The target is a plasmid stabilization protein from the Microgenomates group, possibly a single domain of it: MTYQIFYVESVLEDIQRLDNVTKKRLKKKIEIYIKNPLRYASKLISPSLGTYRWRIGNYRVVFDLKDKQVIILKIKHRREIYR

The starting antibody Fv, numbered sequentially along each chain: VH: EVQLVESGGGLVQPGGSLRLSCAASGYTNGIQIMNWVRQAPGKGLEWVGDINPFSGRTNYNQNFKDRFTISRDKSKNTAYLQMNSLRAEDTAVYYCARLPTPYSLDPDEFYWGQGTLVTVSS VL: DIQMTQSPSSLSASVGDRVTITCRASESLYLNGDNYLNWFQQKPGKAPKLLIYSATSLQSGVPSRFSGSGSGTDFTLTISSLQPEDFATYYCHQSVNILSAFGQGTKVEIK

The two are predicted to dock like this:
């Protein structure tokens, strides 16, 4: 099963703040997780943050699933995800 | 693998219009911003603009902003370049491409189509 | 808008020569610890191919004779020992912001 991945506009700003080493680490994990998104996800208690979360090192990736699409809503350091 | 295929090029008279298409196929897990880049005969690469096919948001090189419009059809995974008021200097090969951006996670997600030729001549 | 200027516009060299191409940006390409400067190679009749990203990082499959250096506004592509297959035009490209830009290109001809 192949999911399509999309990034909302505010996440583009999140990504541009990362250095290239962090970007590569995130990409490697996202490649694994996208094959079975819910296997690696936690469901979030607060719906205002999003539905699901991946943990990638010190980063949190919040996403929704819709129609075989993974929609990335946030990419934040674990200390900053609620801001 | 991701493939990008441009179409719609051809011969058009000055003052005319032409719509180019860029069909994308294959798997991707990166950011899917689609760029239009042109290259006049014997000249360098010139960025025309881009579109986020998910949101529909576009950005333009200001030299083209008034004459060219970028759009997409999400259902066909296709981006378009509408070119109006064409001039002889618009004669070029037009590429669609996924280029590095501030948002790029991986250089393996950058691809070029083979290009489509637009000739503007009387 | 960021202006990208390459030098030289063209050059001729022999197989085995060291070749250096420069690229200057009108504004800094440095952002968050990295320089967003890329180098593309284009052979006649073909679409461009990425060689180097983030100023110094080689794309997978690119021979080690290619290297990039520089920071801020001044960047260099070096081919340490020119090979016959390196006949091409080379473009620098900035990706520090949304408004993408290319240098005018440097044509490398092999004698």
């Amino acid at each position: 099963m192949t999911y399509q991945i999309f990034y909302v506009e505010s996440v583009l700003e999140d990504i541009q703040r990362l250095d290239n080493v962090t970007k590569k680490r995130l990409k490697k994990k996202i490649e694994i997780y996208i094959k079975n998104p819910l296997r690696y996800a936690s469901k979030l208690i607060s719906p205002s943050l999003g539905t699901y979360r991946w943990r990638i090192g010190n980063y949190r990736v919040v996403f929704d699933l819709k129609d075989k699409q993974v929609i990335i809503l946030k990419i934040k350091h674990r200390r900053e995800i609620y801001r | 693998e991701v493939q990008l295929v441009e179409s719609g090029g051809g011969l058009v008279q000055p003052g005319g219009s032409l719509r180019l298409s860029c069909a994308a196929s294959g798997y991707t897990n990166g950011i899917q911003i689609m760029n239009w880049v042109r290259q006049a005969p014997g000249k360098g690469l010139e960025w025309v603009g881009d579109i986020n096919p998910f949101s529909g948001r576009t950005n333009y090189n200001q030299n083209f902003k008034d004459r060219f419009t970028i759009s997409r059809d999400k259902s066909k995974n296709t981006a378009y370049l509408q070119m109006n008021s064409l001039r002889a200097e618009d004669t070029a090969v037009y590429y669609c491409a996924r280029l590095p951006t501030p948002y790029s996670l991986d250089p393996d997600e950058f691809y070029w189509g083979q290009g489509t030729l637009v000739t503007v001549s009387s | 808008d960021i202006q990208m200027t390459q030098s030289p516009s063209s050059l001729s060299a022999s197989v085995g020569d060291r070749v250096t191409i420069t690229c200057r940006a009108s504004e800094s390409l440095y952002l968050n610890g990295d320089n967003y400067l890329n180098w593309f190679q284009q052979k006649p009749g073909k679409a461009p191919k990425l060689l180097i990203y983030s100023a110094t990082s080689l794309q997978s499959g690119v021979p080690s004779r290619f290297s990039g250096s520089g920071s801020g506004t001044d960047f260099t592509l070096t081919i340490s020992s020119l090979q016959p297959e390196d006949f091409a035009t080379y473009y620098c490209h900035q990706s520090v912001n949304i408004l993408s830009a290319f240098g005018q290109g440097t044509k490398v001809e092999i004698k």

No experiment stands behind the structures or binding outcomes here; all are computed predictions.

Bottom line on the heavy-chain swaps P102W and L105Y: much poorer predicted binding than the starting design, our initial parent sequence. In CDR-H3, P102 lies against target Q16 and hydrogen-bonds to K23 through backbone, while L105 nestles among target Y7, I15, K23 and K27. The mutant cannot be placed reliably, so its contacts are unknown, but two large rings may overcrowd this site.

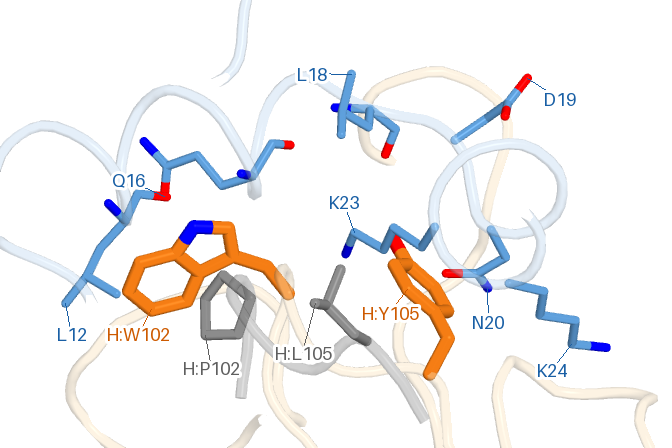
Heavy-chain P102W and L105Y overlaid on the parent's pose near target Q16, N20 and K23, with old side chains gray, new ones orange and target residues blue. These views use one predicted model apiece and draw its polar contacts as dashes; the discussion ignores those that don't recur across predictions.

Heavy-chain I31R and Y103L with light-chain N32E render the binder far less potent in the prediction. In the parent sequence, I31 covers target Y7 and L12, Y103 covers L12 and Q16, and N32 hydrogen-bonds to the Q16 backbone. No dependable complex emerges. Putting charged arginine on a hydrophobic patch is one plausible cost.

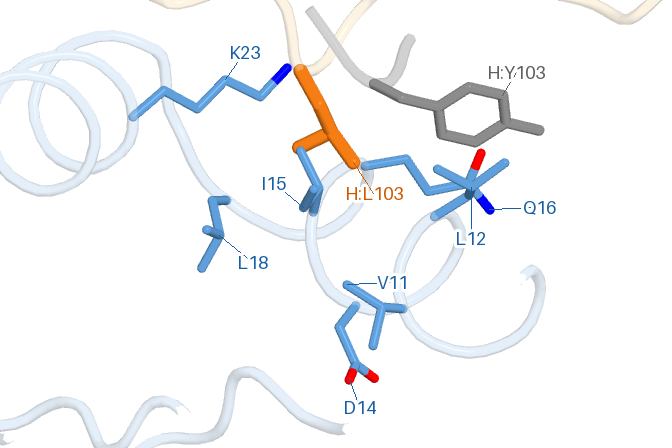
Heavy-chain Y103L overlaid on the parent's pose near target L12, I15 and Q16.

Following heavy-chain I31V and light-chain I98Y, the binder is expected to bind much more tightly. The smaller valine keeps target Y7 and L12, and the CDR-L3 tyrosine brushes E9, L12 and E13, where isoleucine had no lasting contact. Heavy-chain L105 now reaches target L26, while light-chain N32 and D34 add hydrogen bonds to Q16 and N20. The whole interface may be seating better, though neither swap can be credited alone. This mutant becomes the parent sequence.

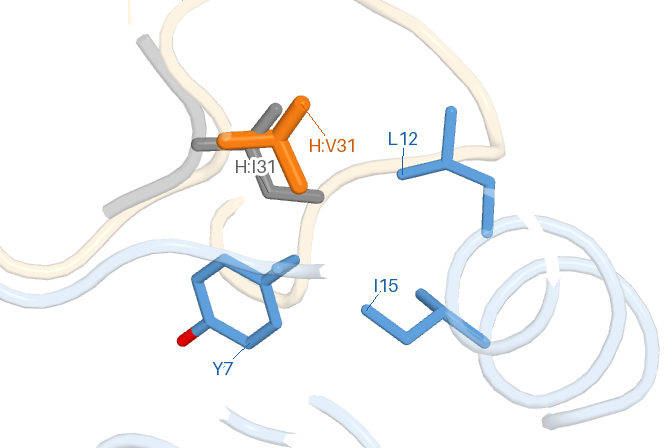
Heavy-chain I31V beside target Y7, L12 and I15.

The predicted effect of heavy-chain G30Y and D106V on binding is strongly negative. The tyrosine settles against target I5, which glycine only grazed, and its CDR-H1 neighbours gain backbone hydrogen bonds to that strand. Valine still touches target K27 but cannot keep the aspartate's salt bridge, a loss that may outweigh those gains.

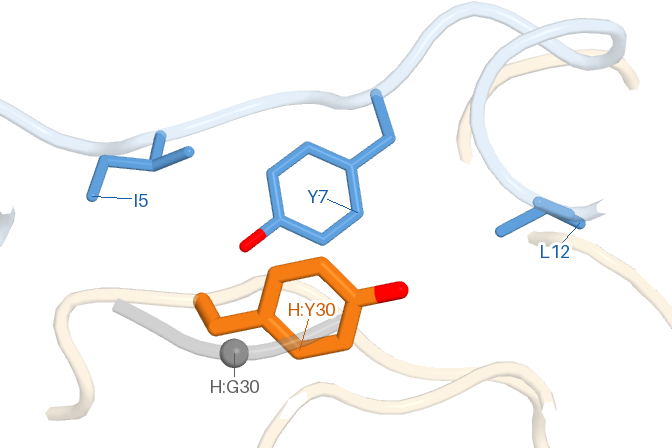
Heavy-chain G30Y beside target I5, Y7 and L12.

The mutant with heavy-chain S55N and light-chain Y53K, compared with the parent sequence, is predicted to bind far worse. S55 hydrogen-bonds to target E9, and the framework residue Y53 to target K24. The new complex is too uncertain to read, but a lysine facing K24 could replace attraction with repulsion.

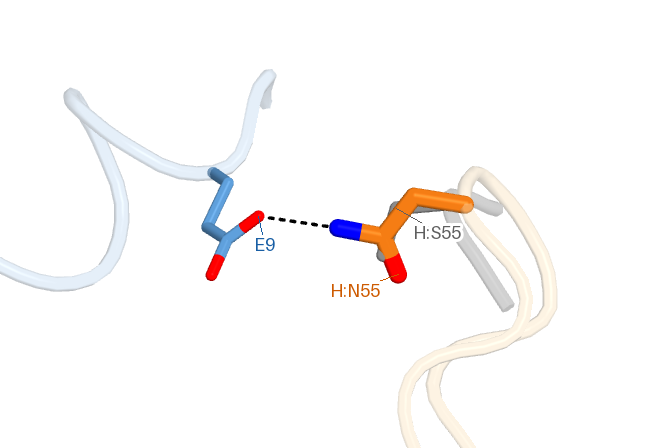
Heavy-chain S55N beside target E9.

Bottom line on heavy-chain G30F, V31I and Y103N: poorer predicted binding. Phenylalanine only skims target I5 and Y7, as glycine did, and isoleucine keeps the valine's partners. Asparagine at 103 retains target L12 but loses Q16, and light-chain N32 loses its bond to the Q16 side chain. A looser hold on Q16 may be responsible.

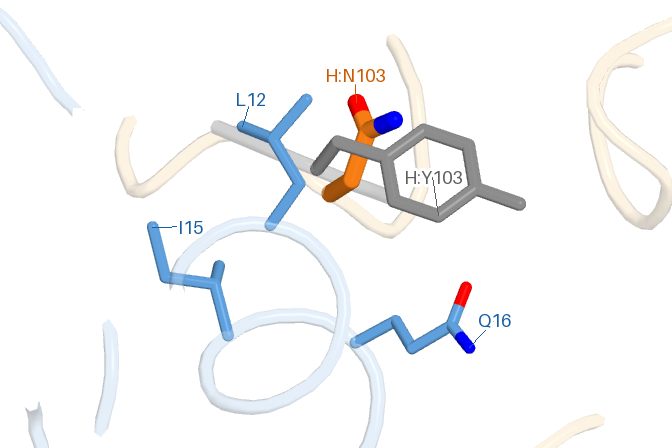
Heavy-chain Y103N beside target L12, I15 and Q16.

Heavy-chain S104M and D106E render the binder much less potent, by prediction. Methionine hardly engages target I15 and K23, just like serine. Glutamate keeps the charge, yet lies along target K24 and K27 without the salt bridge, which passes to heavy-chain D108. Contacts with target E9, Q16 and N20 also thin out. Side-chain length, as well as charge, seems to matter at 106.

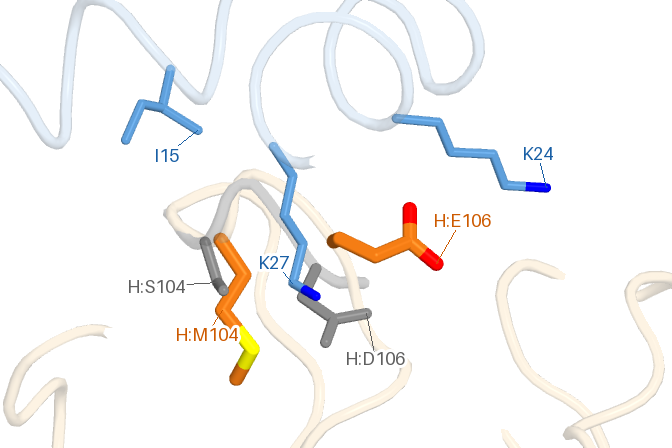
Heavy-chain S104M and D106E beside target I15, K24 and K27.

Following heavy-chain L105V with light-chain N32D and S54G, the binder is expected to bind far less tightly. No trustworthy placement is found, leaving only chemistry to go on. Valine may be too short for the leucine's pocket, aspartate lacks the amide that donates hydrogen bonds to target Q16, and glycine has no hydroxyl for target N20.

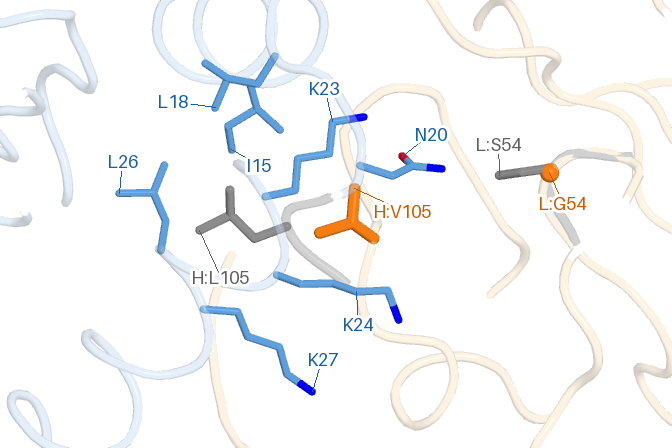
Heavy-chain L105V and light-chain S54G overlaid on the parent's pose near target I15, N20, K23 and K27.

The computed effect of heavy-chain Y27W and light-chain S54N on binding is negative. Tryptophan gives up the tyrosine's contact with target T2, and asparagine merely brushes target N20 where serine made a hydrogen bond. Both side chains grow, yet both touch less.

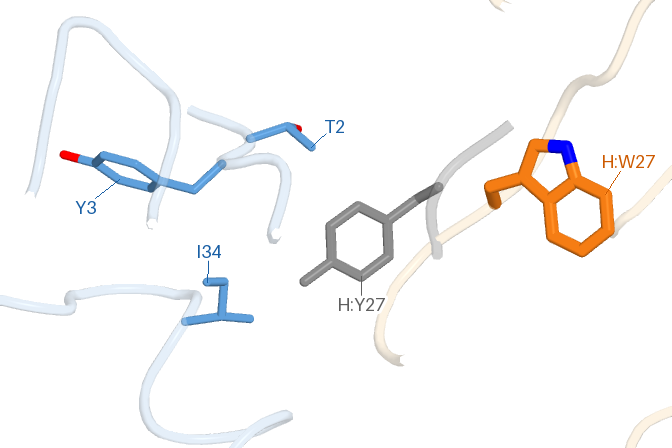
Heavy-chain Y27W with target T2, Y3 and I34.

The mutant with heavy-chain P53L and P107V and light-chain D34E is judged a better binder than the parent sequence in the prediction. Position 53 stays clear of the target, and E34 preserves the aspartate's hydrogen bonds to target N20. Valine extends the proline's contact with N20 to K23 and K24, whose long carbon chains offer nonpolar surface. Heavy-chain P102 also gains a backbone bond to target Q16. A snugger CDR-H3 is the likely reason, though no swap is isolated. All three enter the parent sequence.

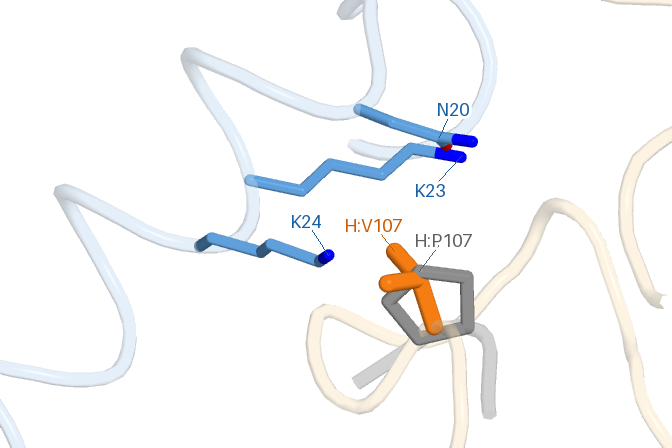
Heavy-chain P107V beside target N20, K23 and K24.

Bottom line on heavy-chain F54G and Y103F with light-chain S54T: much poorer predicted binding. F103 keeps target L12 and Q16, but glycine removes the CDR-H2 ring that covered target F6, V8 and I71, and threonine loses N20. The binder shifts, breaking hydrogen bonds that the parent sequence now makes from heavy-chain Q32 to the target Y7 backbone and from light-chain Y98 to E13. The F54 ring probably serves as an anchor.

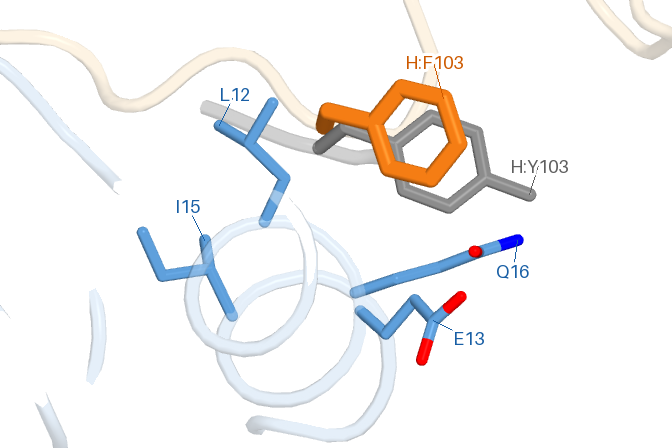
Heavy-chain Y103F beside target L12, E13, I15 and Q16.

Heavy-chain S55D, Y103F and S104L render the binder less potent in the model. Leucine gains target Y7 and L12, while F103 keeps only Q16. Aspartate loses the serine's hydrogen bond to target E9, and nearby heavy-chain N52 loses its own. Repulsion between the two acids would explain this.

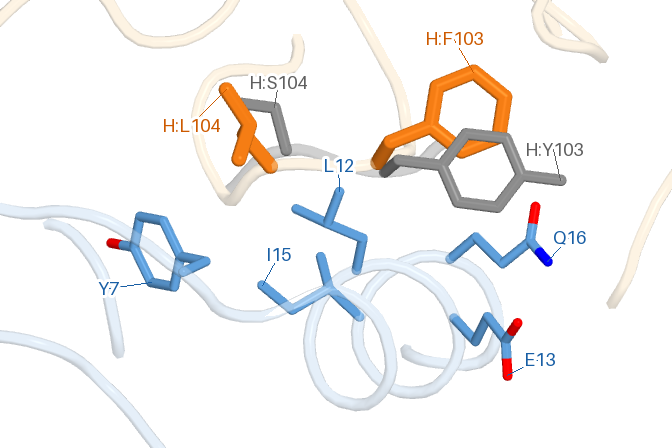
Heavy-chain Y103F and S104L beside target Y7, L12 and Q16.

Following heavy-chain N29W and F54L with light-chain S54L, the binder is predicted to bind much less tightly. Tryptophan trades the asparagine's bonds to the target Y3 and I5 backbone for contact with K27, I30 and E31. Heavy-chain L54 keeps only target F6, and light-chain L54 touches N20 without a hydrogen bond. The new surface apparently cannot repay these losses.

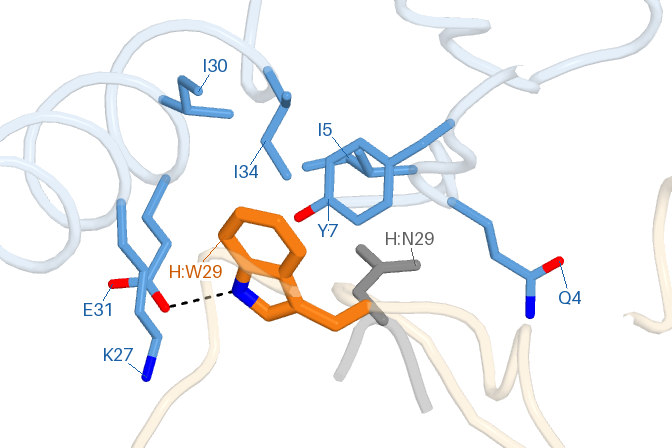
Heavy-chain N29W among target I5, K27, I30 and E31.

The modelled effect of heavy-chain P102E with light-chain N32D and Y98W on binding is strongly negative. Glutamate keeps the proline's contacts, and tryptophan touches target E13 without the tyrosine's hydrogen bond. Aspartate loses its hydrogen bonds to target Q16 and only skims R17, despite their opposite charges. Position 32 appears to need a hydrogen-bond donor more than an acid.

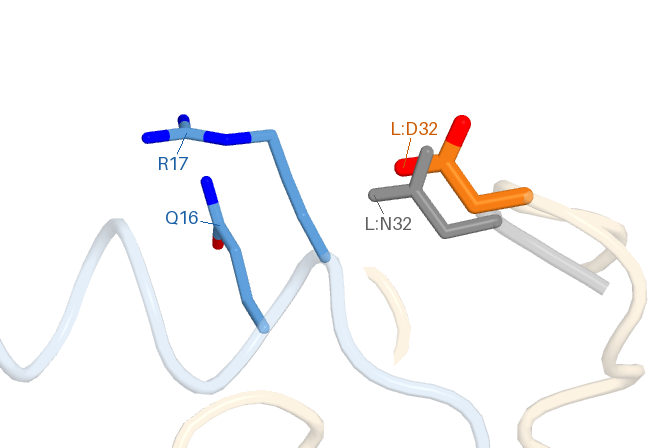
Light-chain N32D beside target Q16 and R17.

The mutant with heavy-chain N29S and light-chain L31M is predicted to bind about as well as the parent sequence, which is retained. Methionine, like leucine, only grazes target Q16. Serine exchanges hydrogen bonds with target Y3 and I5 for ones with Y7 and E31. Heavy-chain Q32 lets go of target F6 and Y7, while V31 and F54 take up Y7. CDR-H1 seems to have more than one workable arrangement.

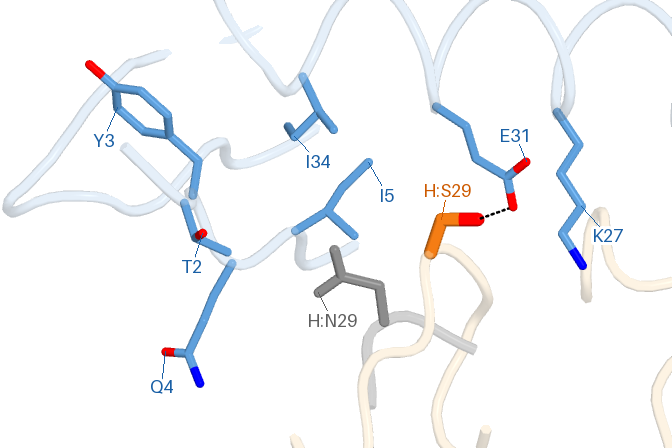
Heavy-chain N29S with target Y3, I5 and E31.

Bottom line on heavy-chain F54Y and Y103K: poorer predicted binding. Y54 keeps target F6 and I71 but loses V8, perhaps because its hydroxyl fits this nonpolar patch badly. Lysine still spans target L12 and Q16, though a flexible, charged chain may cover them less well than a ring.

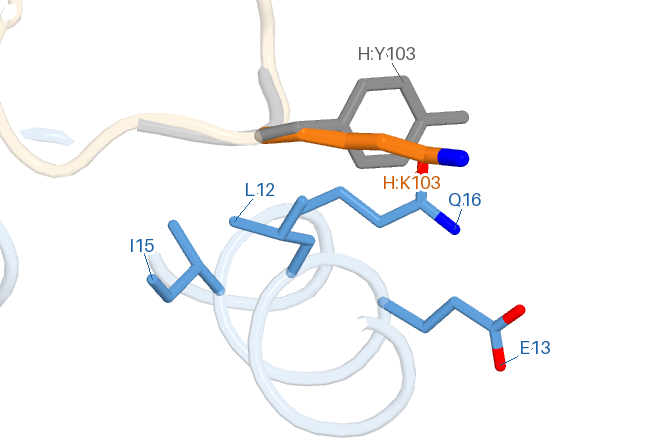
Heavy-chain Y103K beside target L12, E13, I15 and Q16.

Light-chain N32S and Y98V render the binder neither clearly more nor less potent in the prediction, and the parent sequence stays. Serine keeps the hydrogen bond to the target Q16 backbone and the contact with R17, but loses the Q16 side chain. Valine loses target E13. Both lost bonds therefore look dispensable here, whereas the backbone bond, absent with aspartate, may be the important one.

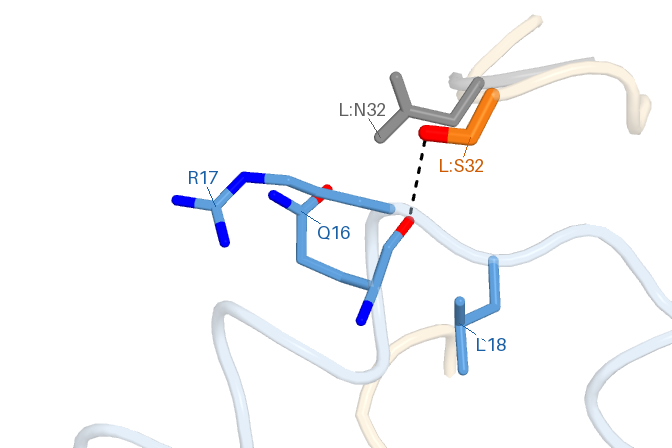
Light-chain N32S beside target Q16, R17 and L18.

Following heavy-chain L105F and D106R, the binder is expected to bind far less tightly. Phenylalanine keeps the leucine's partners and adds target I30 and I75. Arginine gives up the K27 salt bridge for one with target E31, which sat unfavorably near the aspartate. These gains do not explain the result. Contacts with target V8, E9 and N20 recede, suggesting that the bulkier loop unseats the rest of the interface.

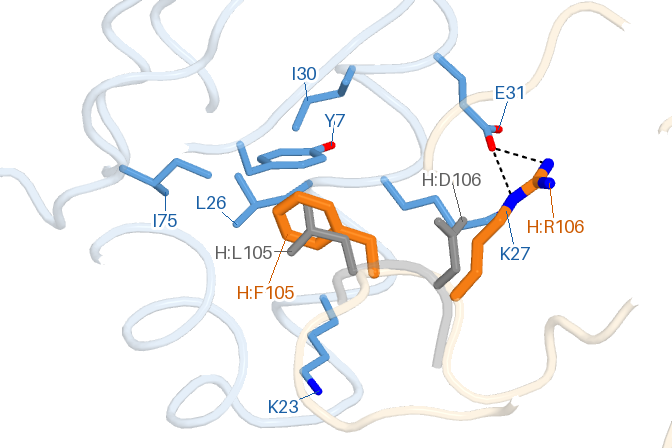
Heavy-chain L105F and D106R among target Y7, K27, I30, E31 and I75.

The best design overall carries heavy-chain I31V, P53L and P107V with light-chain D34E and I98Y. Its interface is modelled with confidence, and it is predicted to bind far better than the start: VH: EVQLVESGGGLVQPGGSLRLSCAASGYTNGVQIMNWVRQAPGKGLEWVGDINLFSGRTNYNQNFKDRFTISRDKSKNTAYLQMNSLRAEDTAVYYCARLPTPYSLDVDEFYWGQGTLVTVSS VL: DIQMTQSPSSLSASVGDRVTITCRASESLYLNGENYLNWFQQKPGKAPKLLIYSATSLQSGVPSRFSGSGSGTDFTLTISSLQPEDFATYYCHQSVNYLSAFGQGTKVEIK

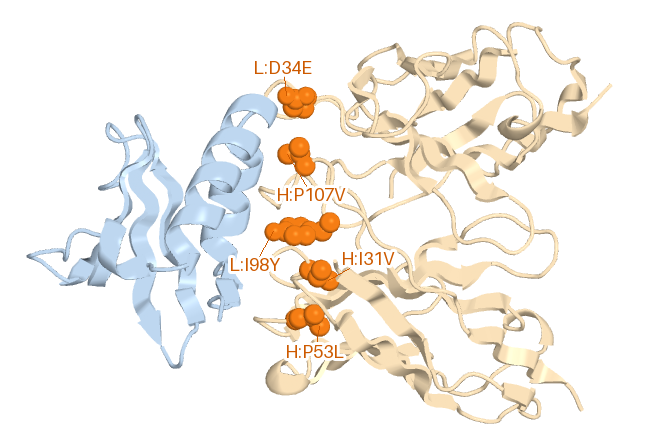
The final complex, with the target pale blue, the binder pale orange and side chains that differ from the start as orange spheres.

Because every mutant combines swaps, the preferences at single positions are inferences. The predictions favor closely fitted nonpolar contacts: heavy-chain F54 over target F6, V8 and I71, Y103 over L12 and Q16, and L105 between Y7 and the helix residues I15, K23, L26 and K27. Valine appears to suit heavy-chain 31 and 107, with proline kept at 102.

Around these, the predictions favor specific polar partners. Target E9 takes heavy-chain N52, S55 and R57, and target K27 takes a short acid at heavy-chain 106. The Q16 backbone takes a small neutral donor, asparagine or serine, at light-chain 32. Target N20 pairs with light-chain S54 and an acid at 34, while K23 and K24 meet light-chain Y36 and Y53. Heavy-chain 29 and light-chain 31 and 98 look more forgiving.

The predictions argue against acids at light-chain 32 or heavy-chain 55, lysine facing target K24, and resizing heavy-chain F54, L105, D106 or light-chain S54. Above all, they disfavor bulk that gains new surface at the expense of these established contacts.